Side-chain changes in a minibinder against a Pedobacter acetyltransferase

The target was a GNAT family N-acetyltransferase from Pedobacter, or one domain of it: MAVQIEQIRYELTWRIRRDAMYPDAAYEVVQLKDDPNGLHFGLYAEDQLTAVVSLFDEDGIYQFRKFATIPKAQGKGYGTLLLNHIIDYTRQRTAKKIWCNARLSAIEFYTRFGFTAKGESFTKNDIDFVMMELQLDNKLEG

The starting binder had 75 residues: QPLTEEEARRLFLEKLRDPRFREWFEEQSRRLGPENYERVFERFWQENWSNGGAENIDLMVLEFLDSLERALRRQ

Computed backbone of the complex, before any changes:
Amino acid sequence: MAVQIEQIRYELTWRIRRDAMYPDAAYEVVQLKDDPNGLHFGLYAEDQLTAVVSLFDEDGIYQFRKFATIPKAQGKGYGTLLLNHIIDYTRQRTAKKIWCNARLSAIEFYTRFGFTAKGESFTKNDIDFVMMELQLDNKLEG
Amino acid sequence: QPLTEEEARRLFLEKLRDPRFREWFEEQSRRLGPENYERVFERFWQENWSNGGAENIDLMVLEFLDSLERALRRQ
Repeated sequence: MAVQIEQIRYELTWRIRRDAMYPDAAYEVVQLKDDPNGLHFGLYAEDQLTAVVSLFDEDGIYQFRKFATIPKAQGKGYGTLLLNHIIDYTRQRTAKKIWCNARLSAIEFYTRFGFTAKGESFTKNDIDFVMMELQLDNKLEG
Repeated sequence: QPLTEEEARRLFLEKLRDPRFREWFEEQSRRLGPENYERVFERFWQENWSNGGAENIDLMVLEFLDSLERALRRQ
């Protein structure tokens, strides 16, 4: 299995964001204003960019956004590999926590990684979301 | 107005000479060599040109440069 995960230029995320999340939208719709300041990860399967996620750090609190896999490759465990990668990445950088706005349908998926829901759900474009977070801070033992 | 394949190819090749990309492109193509470069370009082009038209040519260039880098790693 030739799977590689790497940091990539933020522009490389845009086609997958569009194709997986907003297939009829102009590319401007999938671009985030903060993209130039983020950390962007790509999963390559058989040397083809297959899944992406973007990570934004604010004082040791990391948000990930636009976690997407190309449609024909969904259901093959690539999302699990990429999420584990960014969790491990942020742990190694002594992050306090990592979080996202998750669809309610994805709560069980994130819960398996130790995320917990925080706050009330909200609706955007007829889809319900909730903030989900994973505490990573290793608190000084003492 | 959709571009013909020939118009899209011309614009794409012109964009490769943009100062933003030129050094990267020239180094990768030089290291890869002309036969391997032509093979990578033609495969990339046939698979992608209708998706990339003029809508976001910069993105196509970046995707192509990424493909060249992948090919170099296989050498």

The target's site combined helical residues (Glu11, Leu12, Trp14, Arg15, Arg18, Tyr27), strand residues (Gln4, Glu6, Tyr44, Gln48) and loop residues (Arg9, Glu46, Asp47). The binder met it mainly through helix 4. All structures and binding effects here were computed, not measured, and may be mistaken. Each candidate was made from, and compared with, the best binder so far, called the parent sequence. Residues below are the binder's unless assigned to the target.

The first candidate combined Glu55→Val, Leu62→Lys, Glu63→Ala and Arg74→Ser. Glu55, Glu63 and Arg74 had formed salt bridges with target Arg18, Arg15 and Asp47, respectively, while Leu62 lay against target Arg9 and Glu11. These mutations yielded a far looser predicted binder, with no reliable placement on the target. Lost charge pairing was a plausible cause.

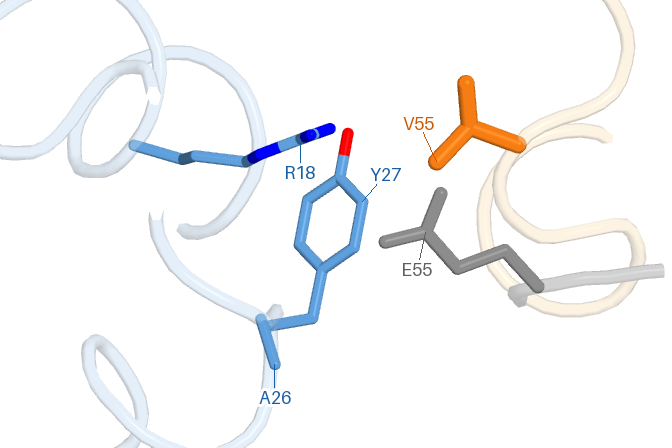
Glu55→Val is overlaid on the parent pose, with the old side chain gray, the new one orange, and target Arg18, Ala26 and Tyr27 blue. Throughout, dashed lines are the polar contacts of just the one model drawn; only those that persist from model to model count as bonds in the text.

Next came Trp24→Glu, Asn56→Ile, Leu62→Ala and Arg70→Asn. Trp24, like Leu62, had rested on target Arg9, and Asn56 had grazed target Tyr27. Arg70 had hydrogen-bonded to target Gln4, paired with target Glu6 and leaned on target Tyr44. The set seemed to leave predicted affinity far lower. No dependable pose emerged, perhaps because the shorter side chains gave up both packing and polar contacts.

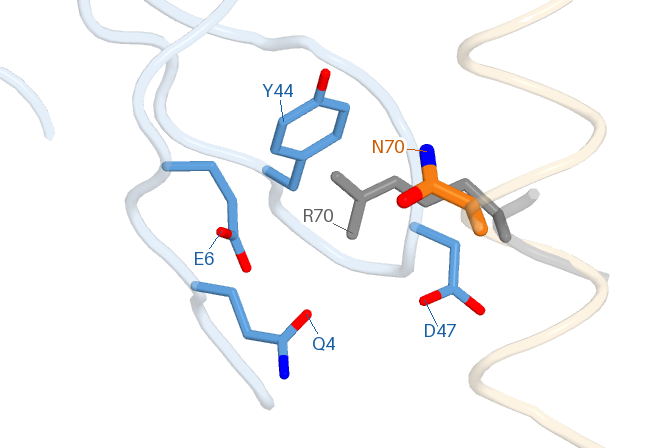
Arg70→Asn is shown with target Gln4, Glu6, Tyr44 and Asp47.

Asn56→Ile and Leu62→Phe revisited the light contact with target Tyr27 and the packing against target Arg9 and Glu11. For this candidate, computed affinity fell sharply, and its position was uncertain. An aromatic ring may have been too bulky for the leucine's place, although Asn56→Ile could equally have been responsible.

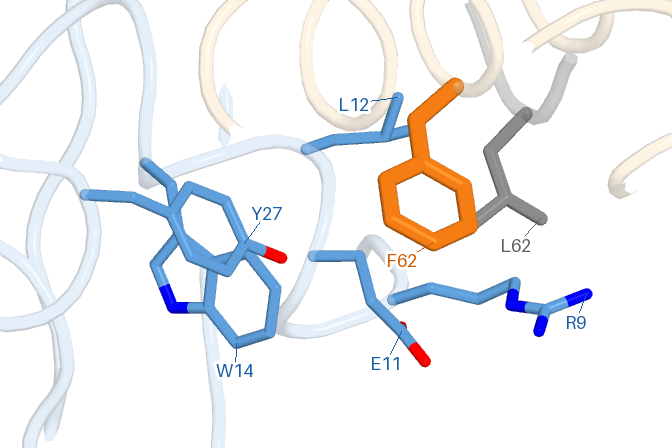
Leu62→Phe is shown with target Arg9, Glu11, Leu12, Trp14 and Tyr27.

The fourth candidate carried Arg20→Lys, Glu55→Ile, Leu62→Pro and Arg73→Leu. Arg20 had no stable partner, but Glu55 and Arg73 had paired with target Arg18 and Glu6, on either side of the Leu62 contact. Following these mutations, the modelled complex showed severely impaired binding and no settled pose. Proline, lacking a backbone amide hydrogen, may have distorted helix 4 and compounded the loss of salt bridges.

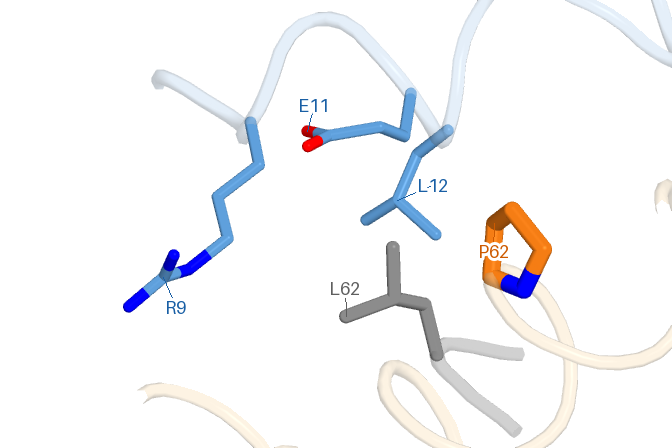
Leu62→Pro is shown with target Arg9, Glu11 and Leu12.

Glu5→Arg and Asp66→Asn followed. Glu5, in helix 1, had no lasting target contact, while Asp66, in helix 4, had touched target Leu12 and Tyr44 and hydrogen-bonded to the latter. The pair yielded a tighter predicted binder and entered the parent sequence. Asn66 kept the hydrogen bond and the contact with target Leu12, which Glu63 now also touched. A less negative binder may have suited the site's acidic residues, but neither mutation was tested alone.

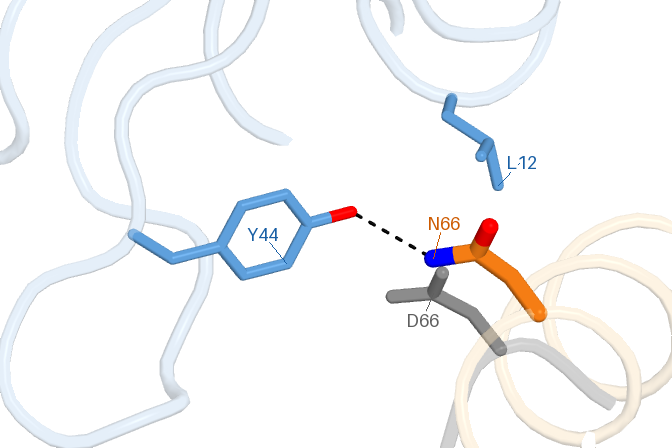
Asp66→Asn is shown with target Leu12 and Tyr44.

Glu47→Arg changed a helix 3 residue that had hydrogen-bonded to target Gln48. It appeared to leave predicted affinity higher, and was carried forward. Arg47 only brushed target Glu46, Asp47 and Gln48, so the likely benefit was electrostatic: a positive charge had replaced a negative one beside an acidic loop.

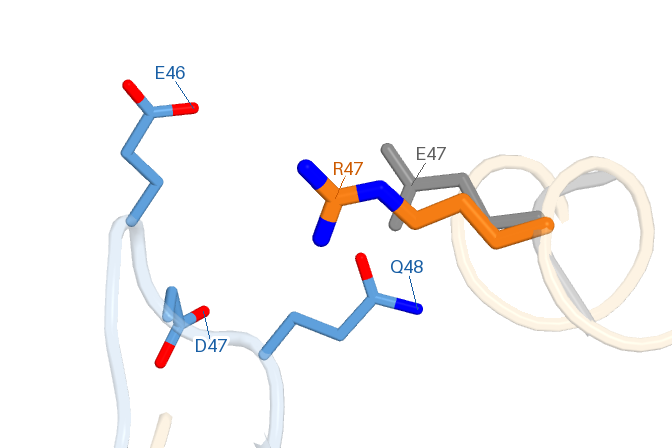
Glu47→Arg is shown with target Glu46, Asp47 and Gln48.

Asn51→Lys in helix 3 and Ser67→Gln in helix 4 altered residues without persistent target contacts. For this candidate, predicted affinity stayed about level, and the parent sequence was retained. Lys51 grazed target Arg15, Gln67 hydrogen-bonded to the backbone of target Asp47, and Arg47 settled against target Gln48. Repulsion between the lysine and the target arginine may have offset these additions.

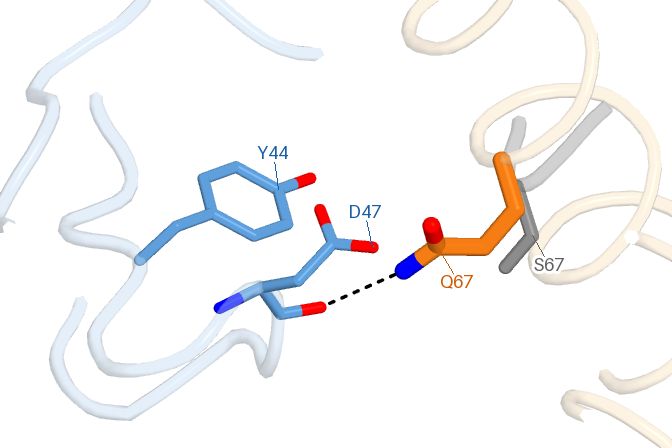
Ser67→Gln is shown with target Tyr44 and Asp47.

Ser67→Gln was then paired with Trp45→Ile, at another helix 3 position lacking a regular target partner. Following these mutations, the complex showed impaired binding in the prediction, although Gln67 and Arg47 made the same new contacts as before. The interface did not explain the decline. Possibly the large tryptophan had supported the binder's own fold.

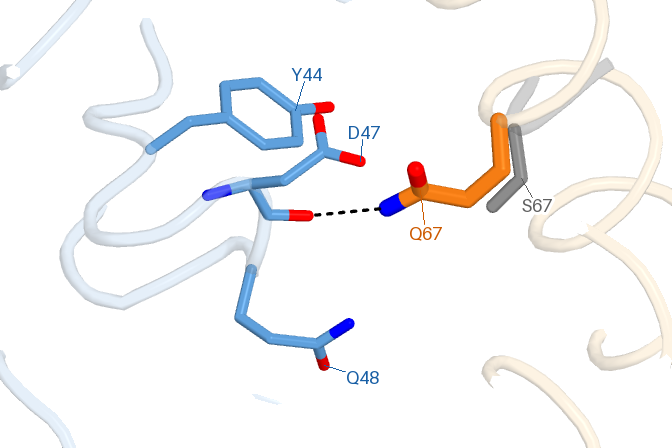
Ser67→Gln is shown with target Tyr44, Asp47 and Gln48.

The ninth candidate combined Glu63→Trp, Arg70→Glu, Arg73→Tyr and Arg74→Tyr. Glu63 had paired with target Arg15, and the arginines collectively with target Glu6 and Asp47. These changes yielded a much looser predicted binder that could not be placed reliably. Helix 4 had probably lost its charge match, with Glu70 bringing an acid toward other acids.

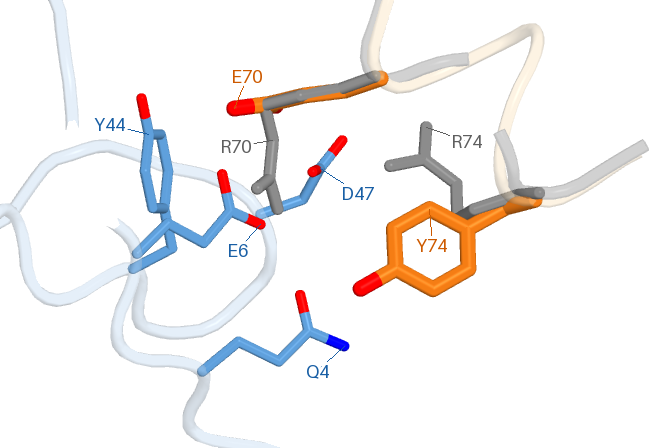
Arg70→Glu and Arg74→Tyr are overlaid on the parent pose beside target Gln4, Glu6, Tyr44 and Asp47.

Gly52→Ala and Arg70→Lys came next. Gly52, in helix 3, had lightly touched target Arg15, while Arg70 had engaged target Gln4, Glu6, Tyr44 and Asp47. The pair seemed to leave computed affinity far lower, with no trustworthy pose. Lysine kept the charge but may have lacked the reach and hydrogen bonding of arginine's guanidinium group. Alternatively, alanine's methyl group may not have fitted.

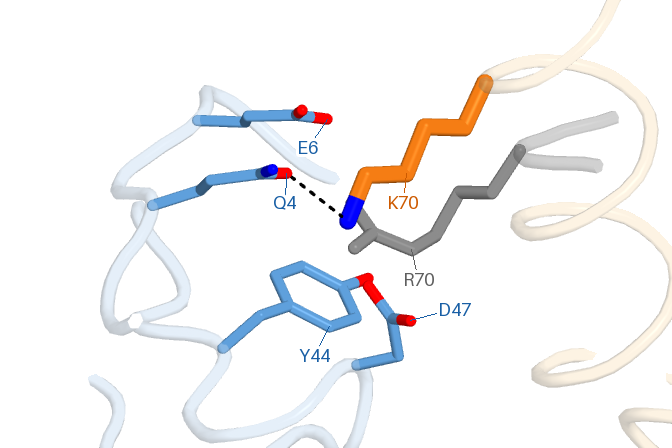
Arg70→Lys is shown with target Gln4, Glu6, Tyr44 and Asp47.

Thr4→Ser changed a loop residue with no stable target contact, and Met60→Phe a helix 4 residue that had skimmed target Arg15. Modelled affinity for this candidate stayed roughly level, and neither mutation was adopted. Phe60 likewise only skimmed that arginine, suggesting a tolerant edge position. Arg47 gained a hydrogen bond to target Gln48, while Leu59 lost its packing against target Arg15.

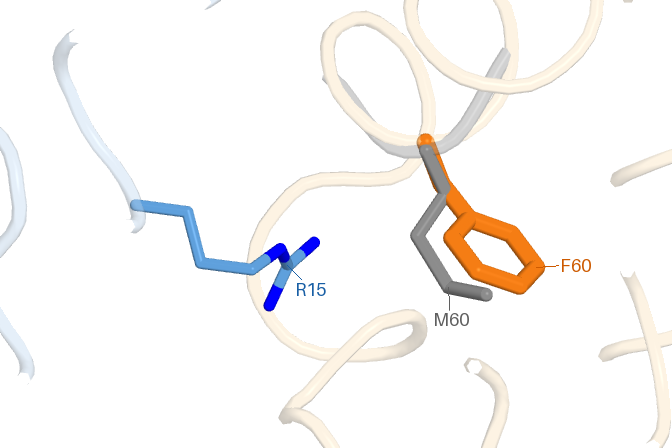
Met60→Phe is shown with target Arg15.

The twelfth candidate joined Glu23→Arg in helix 2 and Val40→Thr in helix 3 to Met60→Phe and Ser67→Gln. Of the old residues, only Met60 had kept even a light target contact. Together they yielded a tighter predicted binder, which became the parent sequence. Gln67 again bonded to the backbone of target Asp47, Phe60 stayed peripheral, and Arg23 and Thr40 found no steady partner. Elsewhere, Arg47, Asn51 and Glu55 gained packing against target Gln48, Arg15 and Tyr27, respectively. The binder may have seated better overall, but no single mutation could be credited.

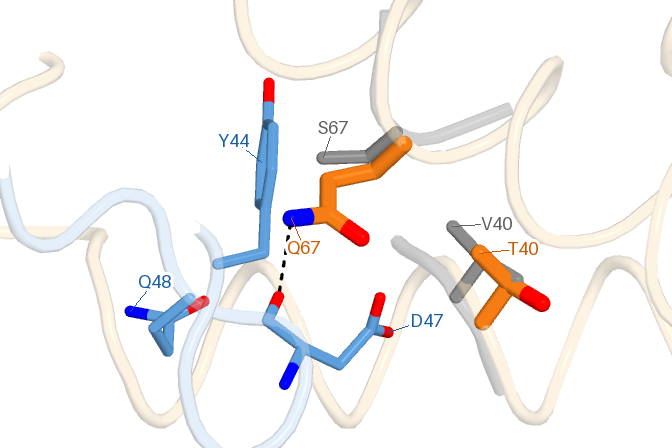
Ser67→Gln and Val40→Thr are shown with target Tyr44, Asp47 and Gln48.

Phe12→Leu and Asn51→Lys followed. Phe12, in helix 1, had no regular target contact, whereas Asn51 now rested on target Arg15. These mutations appeared to leave predicted affinity far lower. Lys51 did not hold that contact, and Asn56 and Leu59 lost their packing against target Tyr27 and Arg15, respectively, although Leu62 regained target Arg9. Since Lys51 had been tolerated earlier, either it cost more in this parent or the smaller residue at position 12 disturbed the fold.

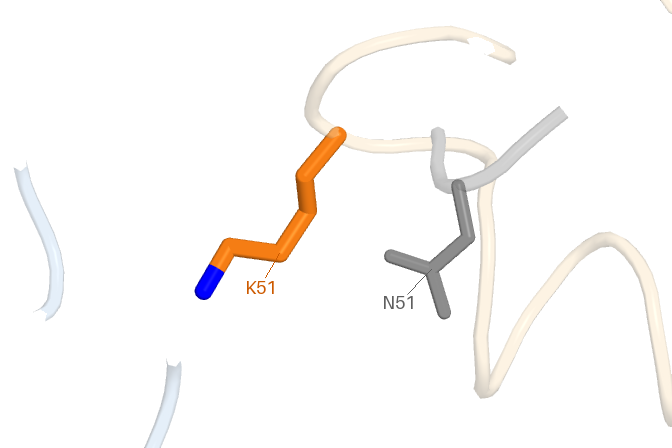
Asn51→Lys is shown with the parent overlaid on the new pose and no target residue near enough to draw.

The next candidate carried Asn48→His, Leu62→Tyr, Glu63→Lys and Arg74→Lys. Asn48 had grazed target Gln48, Leu62 had lain against target Glu11, and Glu63 and Arg74 had paired with target Arg15 and Asp47. Its computed affinity fell steeply, and no clear pose was found. A lysine facing target Arg15 was one likely liability, and another aromatic ring at position 62 a second.

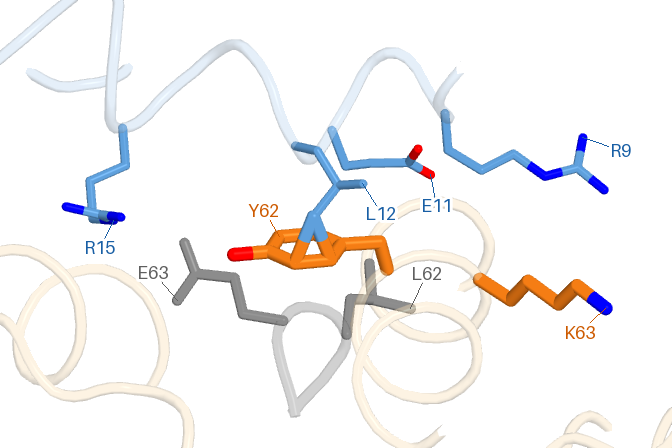
Leu62→Tyr and Glu63→Lys are shown with target Arg9, Glu11, Leu12 and Arg15.

Asn56→Phe, Gln67→Thr, Arg70→Asn and Arg74→Phe were made together. Asn56 had rested on target Tyr27, and the others had all engaged target Asp47. Following these mutations, the modelled complex showed greatly impaired binding and an uncertain arrangement. The replacements probably lacked the length and positive charge to hold the acidic loop.

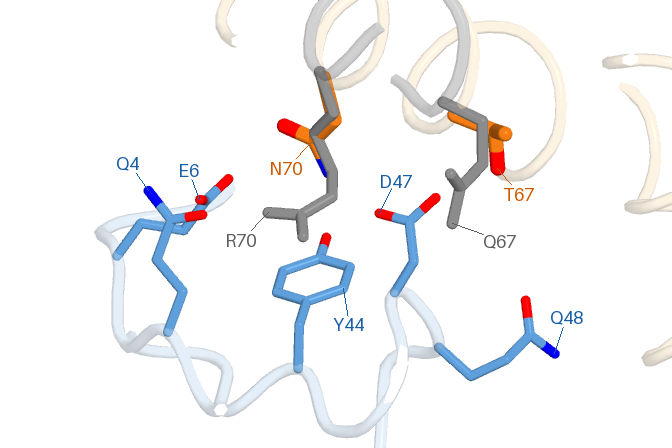
Arg70→Asn and Gln67→Thr are overlaid on the parent pose beside target Gln4, Glu6, Tyr44, Asp47 and Gln48.

Another candidate combined Arg5→Glu, Gln28→Met, Glu55→Asp and Asn66→Asp. Arg5 and Gln28 had no steady partners, Glu55 had engaged target Arg18 and Tyr27, and Asn66 target Leu12 and Tyr44. The set yielded a binder predicted to be about equivalent to the parent sequence, which was retained. Both aspartates preserved those contacts. Target Arg15 gained a hydrogen bond to the Gly52 backbone but lost packing from Asn51 and Leu59, and Arg47 lost a bond to the backbone of target Glu46. Reversing the earlier mutations at 5 and 66 brought no evident net cost, so their benefit may have depended on context or been replaced here.

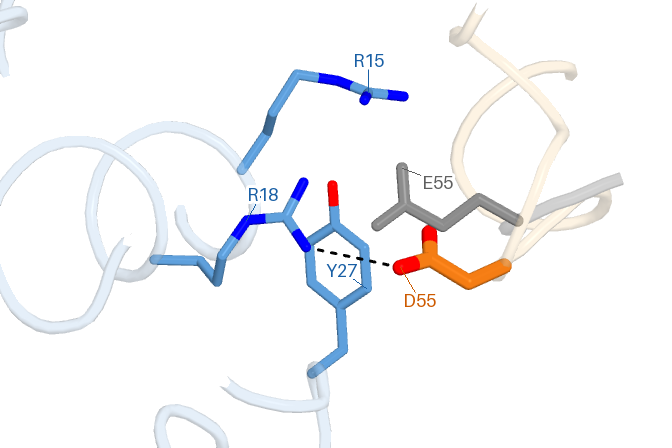
Glu55→Asp is shown with target Arg15, Arg18 and Tyr27.

Arg47→Ile, Phe60→Gly, Glu63→Arg and Arg73→Lys were also tried. Arg47 had contacted target Glu46 and Gln48, Phe60 had brushed target Arg15, and Glu63 and Arg73 had paired with target Arg15 and Glu6. The combination seemed to leave predicted affinity far lower, without a credible pose. Charge reversal at 63, loss of the charge at 47 and a flexible glycine within helix 4 could each have contributed.

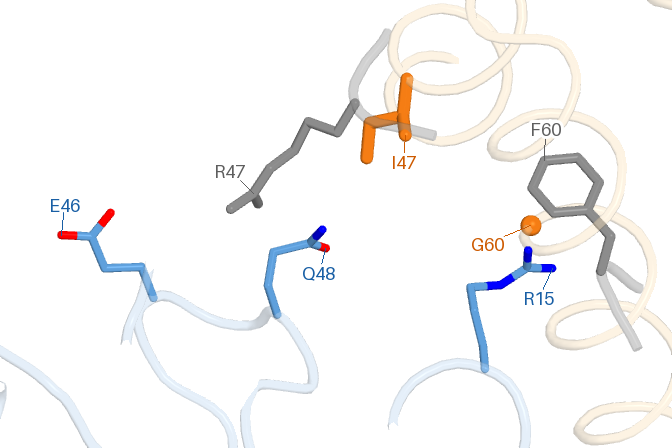
Arg47→Ile and Phe60→Gly are overlaid on the parent pose beside target Arg15, Glu46 and Gln48.

The best design overall was the twelfth candidate: QPLTREEARRLFLEKLRDPRFRRWFEEQSRRLGPENYERTFERFWQRNWSNGGAENIDLFVLEFLNQLERALRRQ

It carried Glu5→Arg, Glu23→Arg, Val40→Thr, Glu47→Arg, Met60→Phe, Asp66→Asn and Ser67→Gln. Its interface was modelled with confidence, and its predicted binding was far better than that of the starting binder.

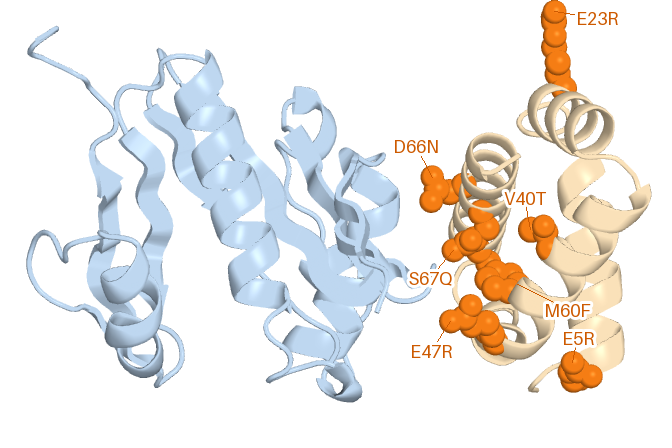
The final complex is shown with the target pale blue, the binder pale orange and the side chains changed from the start as orange spheres.

For this target, the predictions favored charges matched to each part of the site. Arginines at 70, 73 and 74 met target Glu6 and Asp47, and those at 43 and 47 met the acidic loop, with Glu47→Arg the only gain isolated to one mutation. Acids suited the basic region: glutamate at 63 for target Arg15, and glutamate or aspartate at 55 for target Arg18. Trp24, Leu59 and Leu62 supplied packing, asparagine or aspartate at 66 bonded to target Tyr44, and glutamine at 67 reached the loop backbone, though that bond did not guarantee a gain.

The predictions disfavored removing or reversing the helix 4 charges at 63, 70, 73 and 74. Every candidate that replaced Leu62, or put even lysine in place of one of those arginines, also fared far worse. Because each carried other mutations, these results argued for preserving that face of the helix as a whole.